# Binding a bacterial NIPSNAP protein with a helical minibinder

The target is a bacterial protein of the NIPSNAP family. Its site spans helices and strands, combining nonpolar patches with charged and polar side chains.

Target sequence: MIYEQRTYRVGAGKAPEFLKLYEAEGLEIITKYATLIGCWTTESGPLNSVVFLWAYDDFGHRSAQRAKLAADDAWQAFVPKLLPYLVHQESVFLTPAAFSPHA

Starting minibinder, 93 residues: SAARKRRLQRILQQIQELFEEVAAAAPADEADEEIAAFEGGLTREEQQQMERELQRIEAMLQDDEITERELERIARQLEGMMEFLAVQRRRLQ

The predicted pose of the binder on its target:
């Protein structure tokens, strides 16, 4: 298993609107290709951030699934609706420790 | 098998060449990188992770003790990486 933490920094006060749009129009699409472990908003540190944690079998599996997502017509139509909210995006790849409940 | 290992090493070389082509054309400034990341493009973090994975696979293919199960797993990973890079290359055209 490999994990990807994606952190989106959104416009000030816009996290609820971002999440509402993502849930309504994006979540069902992306979860066809990736397993959602969790989604959070930040309460301290870098504010106005939304954190997703995704799981894949390995990096090659993630690569294949991202290729399919990029080709999904509904996803292509959804992405432009989210772009106005984004200030910054980061991705971090994580390998679970043996004792992790999500290993 | 030695034949399967050599075939995968050749495929790995092809992927490395495609990766270098795609990475060299990737956007450098912050605004273009945010668009690429959002549209599923090749970000700085994805480039770094892909480099790490390709180096790991290269090292595994040098191991004389590698099993056929491990070779099968490598073959599937390389196929996924090829598919992803092919998508990125088409976006550059």
């Amino acid at each position: 298993m490999i994990y990807e933490q994606r952190t989106y920094r959104v416009g000030a006060g816009k996290a609820p609107e971002f999440l509402k749009l993502y849930e309504a129009e994006g979540l069902e699409i992306i979860t066809k290709y990736a397993t959602l472990i969790g989604c959070w908003t930040t309460e301290s540190g870098p504010l106005n951030s939304v954190v997703f944690l995704w799981a894949y079998d390995d990096f090659g599996h993630r690569s294949a699934q991202r290729a399919k997502l990029a080709a999904d017509d509904a996803w292509q139509a959804f992405v432009p609706k989210l772009l106005p909210y984004l200030v910054h995006q980061e991705s971090v790849f994580l390998t679970p420790a043996a004792f992790s409940p999500h290993a | 098998s030695a034949a399967r290992k050599r075939r995968l090493q050749r495929i790995l070389q092809q992927i490395q060449e495609l990766f270098e082509e795609v990475a060299a054309a990737a956007p450098a400034d912050e605004a273009d990188e945010e668009i690429a990341a959002f549209e599923g493009g090749l970000t700085r973090e994805e480039q770094q992770q892909m480099e790490r994975e390709l180096q790991r696979i290269e090292a595994m293919l040098q191991d004389d003790e590698i099993t056929e199960r491990e070779l099968e797993r490598i073959a599937r990973q390389l196929e996924g990486m090829m598919e992803f890079l092919a998508v990125q290359r088409r976006r550059l055209q």

All structures and binding outcomes here are computed rather than measured.

Initially, binder helix 2 sets F38 among target Y8, V79, L82, L83 and L86. Helix 3 covers target F59 and F93, and helix 4 follows the target from D58 to A67. Each trial makes one or more swaps in the running best binder, and only an improvement is carried forward.

## Helix 4 along the target helix

In trial 1, G80V+M81N, predicted binding is greatly weakened relative to the starting design. Binder G80 originally grazes target G60, S63 and A64, while M81 rests against target G60. The variant cannot be placed reliably. Valine may crowd this close approach, but the loss of methionine could also matter.

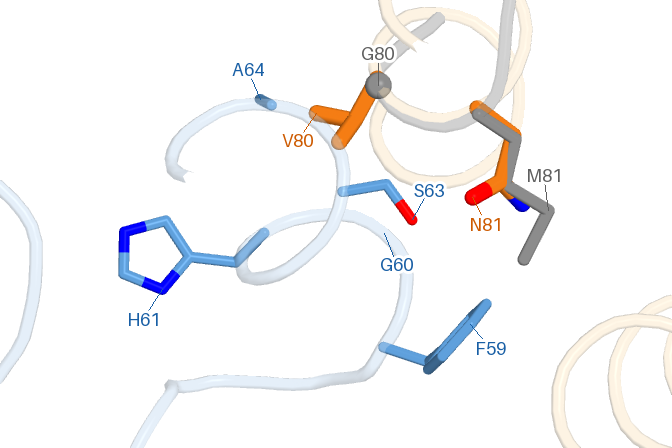
G80V+M81N on the earlier pose near target G60 and S63, with old side chains gray, new ones orange and target residues blue. Here and below, any dashes link polar atoms that lie close in one sampled model; some don't hold up in repeat predictions, and the text doesn't count them.

## Helices 2 and 3 at the target strands

The predicted effect of E34I+R91M in trial 2 is favorable, and both swaps are kept. Binder E34 hydrogen-bonds to target H88 and Q89, whereas I34 leans on target L86 and binder E30 takes up bonding to that histidine. Position 91 loses a marginal touch on target A70. The new nonpolar contact plausibly helps, though neither swap is tested alone.

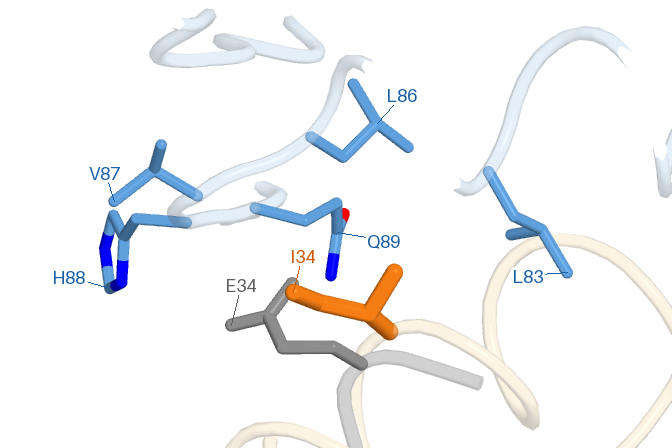
E34I beside target L86, H88 and Q89.

Once E45A is made in trial 3, the modelled interaction is strengthened, and alanine stays. This helix 3 position keeps its contact with target S91 and adds F93. A small, uncharged side chain probably settles beside the aromatic ring more easily than glutamate does.

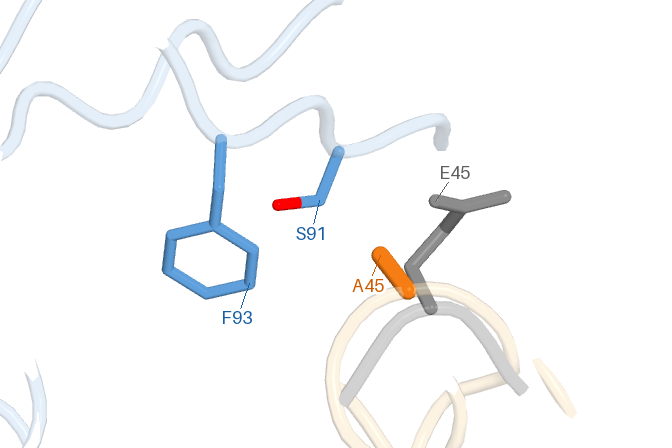
E45A beside target S91 and F93.

## The nonpolar pocket and the face around target F59

With A37L+F38L+A45Y+E83F installed in trial 4, the binder is predicted to be far inferior. L38 no longer reaches target Y8, and L37 lacks alanine's backbone hydrogen bond to target R6. Y45 trades target F93 for E90, while F83 meets target A64, A67 and K68. The added surface apparently fails to repay the losses.

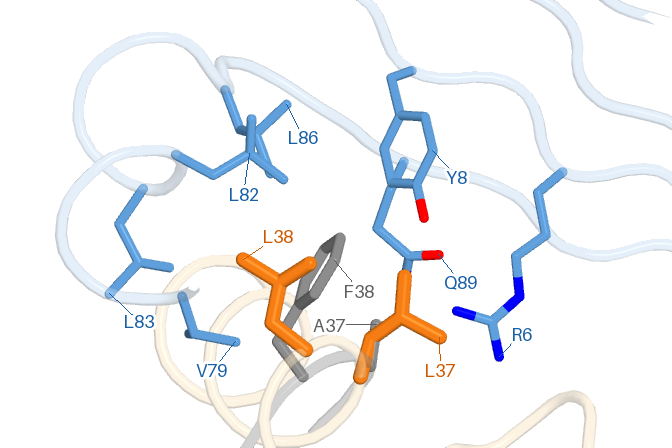
F38L and A37L among target R6, Y8, L83 and Q89.

Incorporating F38G+A45Y in trial 5 is expected to reduce affinity sharply. No dependable pose emerges. Glycine removes the ring that fills the target's nonpolar pocket and may loosen helix 2, although tyrosine at binder position 45 could share the blame.

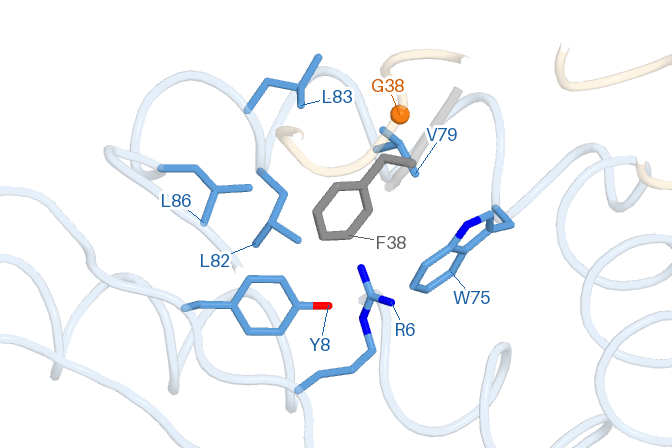
F38G among target Y8, W75, V79 and L83.

For trial 6, F38Y+Q49I+M50L+M81N, the prediction is weaker binding than the running best. Y38 retains only target V79 and L83, and binder A37 loses its backbone bonds to target R6 and R66. I49 and L50 preserve their predecessors' contacts, while N81 exchanges target F59 for a hydrogen bond to S63. The pocket may accommodate a hydroxyl poorly.

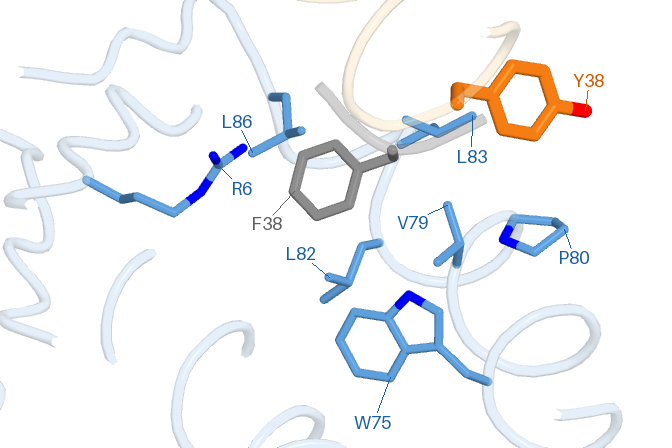
F38Y near target R6, V79 and L83.

The computed effect of M81R in trial 7 is detrimental. Arginine leaves target F59 to hydrogen-bond with S63, and binder M50 and E53 also lose that ring. This lone swap suggests that nonpolar cover over target F59 is worth more than the polar bond.

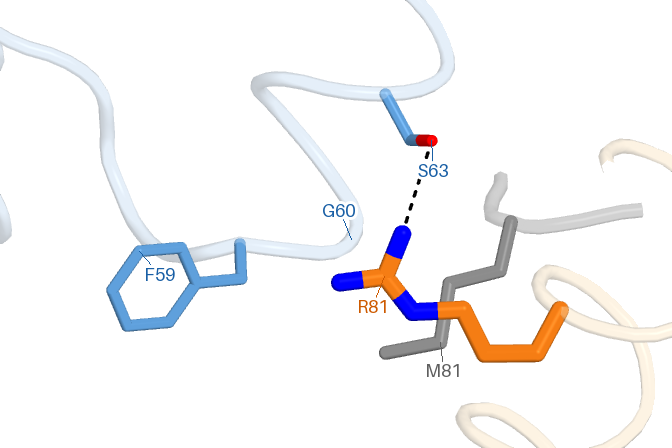
M81R beside target F59, G60 and S63.

Once F38V+R44K+E46D+M81I is made in trial 8, the predicted interaction is strengthened, and all four swaps carry forward. V38 touches less of the pocket but holds target V79 and L83 and gains a backbone hydrogen bond to W75. Binder I35 now reaches target L83 too. D46 keeps the salt bridge to target R62 despite nearing the like-charged E4, I81 stays against target F59, and K44 has no lasting contact. Helix 2 may sit better, but the credit cannot be divided.

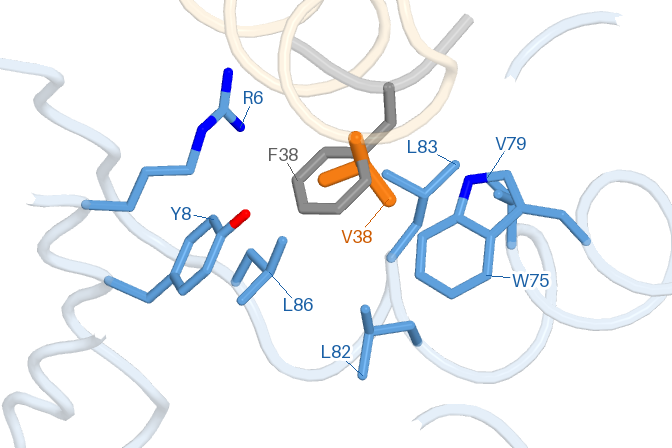
F38V among target W75, V79 and L83.

## Around the target arginines

With D46W+I81P installed in trial 9, the binder is expected to prove much inferior. W46 lies against target R62, S63 and R66 but forfeits the salt bridge. P81 still touches target F59, yet binder Q77 and F84 lose contacts, as might follow if proline distorts helix 4.

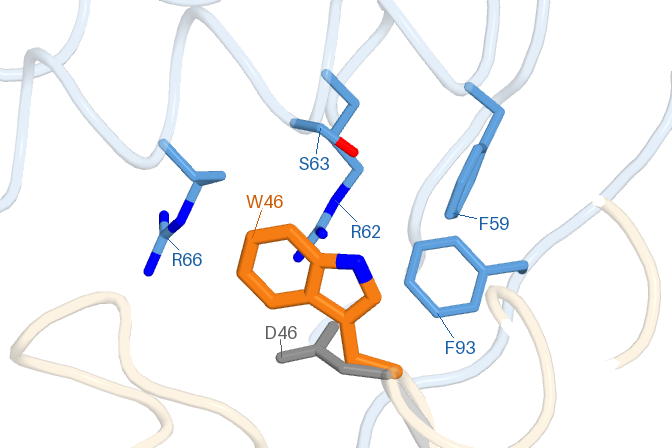
D46W beside target R62, S63 and R66.

Incorporating E39P+E83D in trial 10 lowers predicted affinity. P39 presses closer to target V79, while position 83 remains peripheral. The backbone bonds from binder A37 and V38 to target R66 and W75 disappear, suggesting that proline disturbs this end of helix 2.

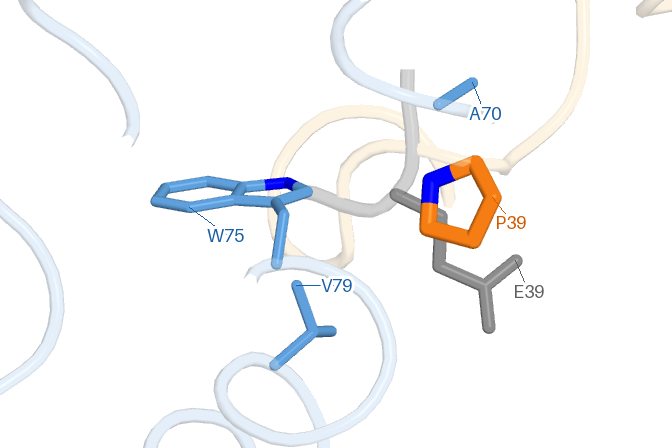
E39P near target A70, W75 and V79.

In trial 11, A37S leaves computed binding about unchanged, so alanine remains. Serine keeps the backbone bonds to target R6 and R66 and adds side-chain hydrogen bonds to R6 and Q89. These may only repay the cost of stripping water from the hydroxyl.

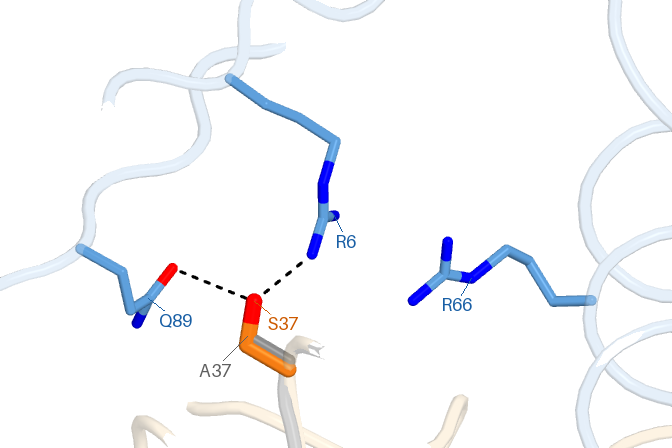
A37S among target R6, R66 and Q89.

The modelled effect of E30D+G40D+E53A+E83L in trial 12 is unfavorable. In a binder loop, D40 gains a salt bridge to target R66 and a hydrogen bond to W75, but the binder's backbone bonds to those same residues vanish, possibly through competition. The shorter D30 also loses target H88. Contacts at binder positions 53 and 83 change little.

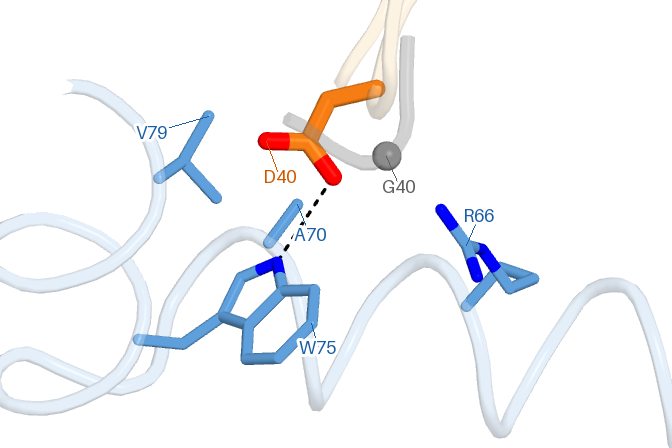
G40D beside target R66, A70 and W75.

Once I35H+V38G+E39L+D46T is made in trial 13, the predicted interaction is severely undermined. The variant has no trustworthy placement. It gives up the I35 and V38 side chains that meet target L83, along with the charge that pairs with target R62, and any of these losses could contribute.

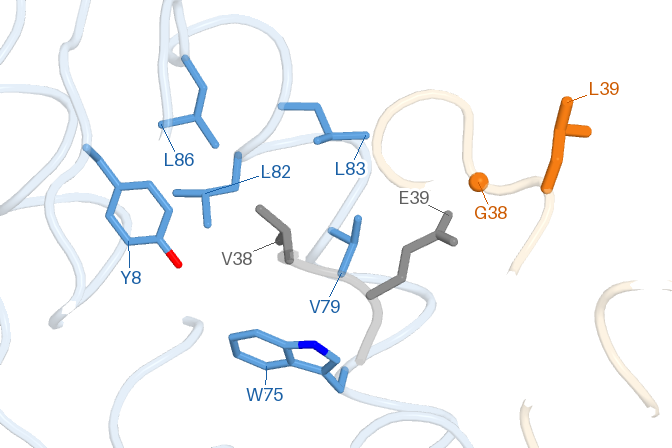
V38G and E39L on the earlier pose near target W75, V79 and L83.

## Helix 4 and the edges of the site

With I81S+F84K installed in trial 14, the binder is computed to be far poorer, and its pose is uncertain. Previously, I81 contacts target F59, and F84 lies along target S63 and R66. Serine offers little nonpolar surface, and lysine may be repelled by that arginine.

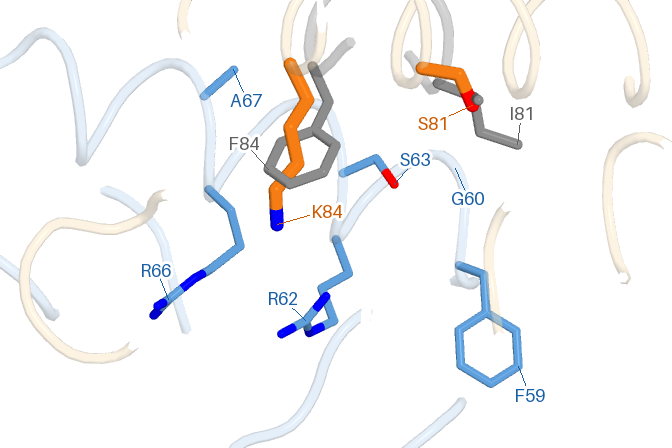
F84K and I81S near target F59, S63 and R66.

Incorporating A45E+E53D+Q77K+I81A in trial 15 is predicted to cut affinity steeply. Binder A81 and M50 lose target F59, and D53 only brushes it. K77 withdraws from target D58 and G60, while E45, reversing an earlier useful swap, shifts from target S91 to F93. Uncovering target F59 is a likely contributor.

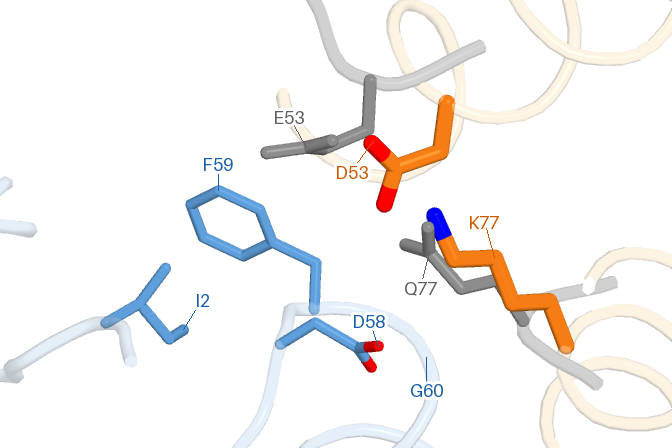
Q77K and E53D beside target D58, F59 and G60.

For trial 16, E30V+E53A+Q77F+E83Q, modelled binding is weakened relative to the running best. F77 adds contact with target F59, but A53 scarcely reaches it, and V30 cannot hydrogen-bond to target H88. Q83 stays marginal. The new ring seemingly does not offset these losses.

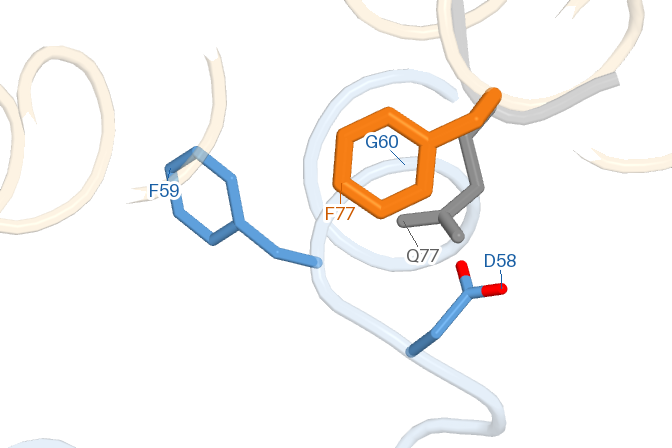
Q77F beside target D58, F59 and G60.

The predicted effect of E33D+F84H in trial 17 is favorable, and both swaps are kept. D33 hydrogen-bonds to target Q89, whereas E33 has no steady partner. H84 preserves phenylalanine's contacts with target S63 and R66. Binder V38 gains target Y8, while A45 leaves target S91. The new bond may help, but the contacts reveal no advantage for histidine itself.

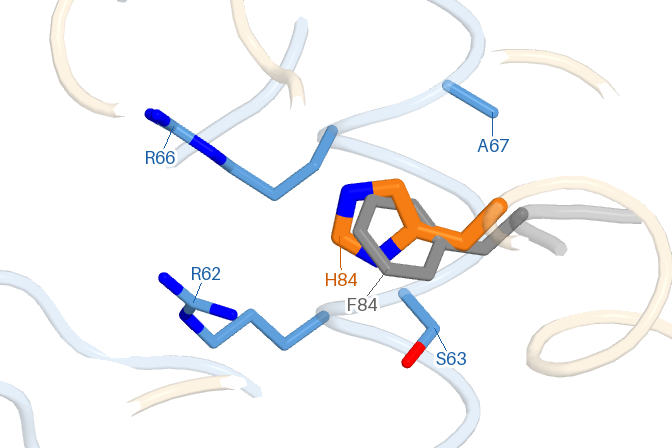
F84H beside target S63 and R66.

Once E30R+A37V+E53D+G80Y is made in trial 18, the computed interaction is badly undermined. No reliable pose is found. The swaps replace the acid that bonds to target H88, shorten a side chain touching target F59, and enlarge two small residues close to the target. Crowding is a plausible cause.

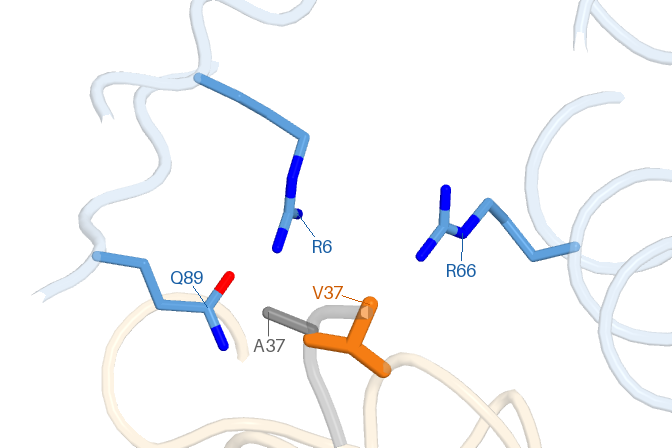
A37V near target R6, R66 and Q89.

With E30M+Q77H installed in trial 19, the binder is predicted to be inferior. H77 keeps glutamine's contacts, including a hydrogen bond to the backbone of target G60, and adds target F59. M30 loses the bond to target H88, which seems the likelier cost.

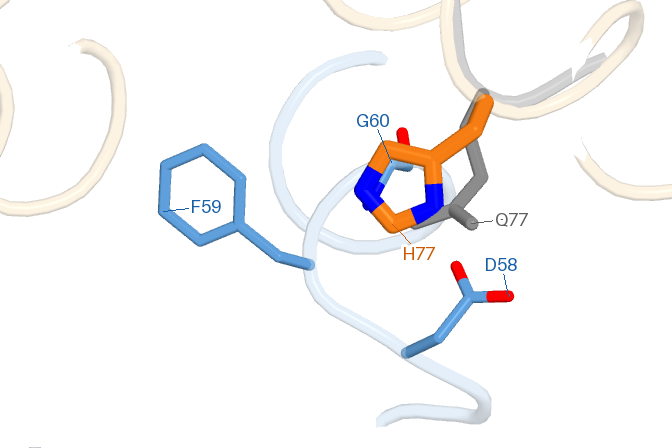
Q77H beside target D58, F59 and G60.

## The interface as a whole

The overall best is the design from trial 17, predicted to bind far better than the start. It carries E33D+E34I+F38V+R44K+E45A+E46D+M81I+F84H+R91M.

Final sequence: SAARKRRLQRILQQIQELFEEVAAAAPADEADDIIAAVEGGLTKADQQQMERELQRIEAMLQDDEITERELERIARQLEGIMEHLAVQRRMLQ

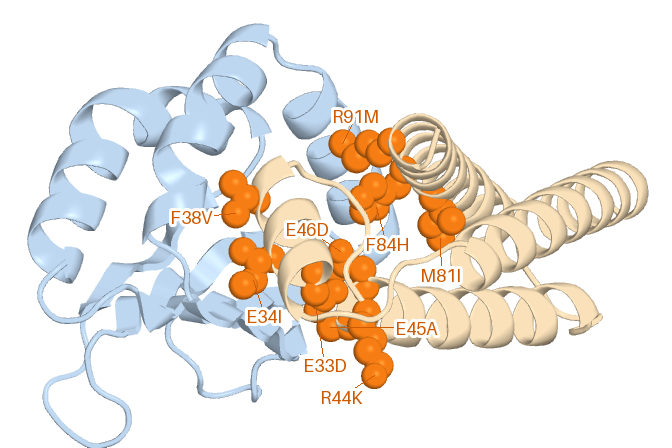
The final complex, with the target pale blue, the binder pale orange and side chains that differ from the start as orange spheres.

The predictions favor a binder that covers two nonpolar regions. On helix 2, I34, I35 and V38 engage the target's pocket and its rim, so an aromatic ring is not required at 38. On helices 3 and 4, Q49, M50, E53 and a sizeable nonpolar residue at 81 surround target F59.

Around these regions, they favor acids at binder positions 30, 33 and 46, facing target H88, Q89 and R62 respectively, and intact backbone bonds from 37 and 38 to target R6, R66 and W75. Small residues suit binder positions 37, 45 and 80, and a ring suits 84.

They disfavor glycine at 38, polar or very small residues at 81, bulk at 80 and proline in the contacting helices, though most of this evidence comes from combined swaps. An added hydrogen bond or salt bridge does not by itself improve predicted binding, particularly when it displaces existing contacts.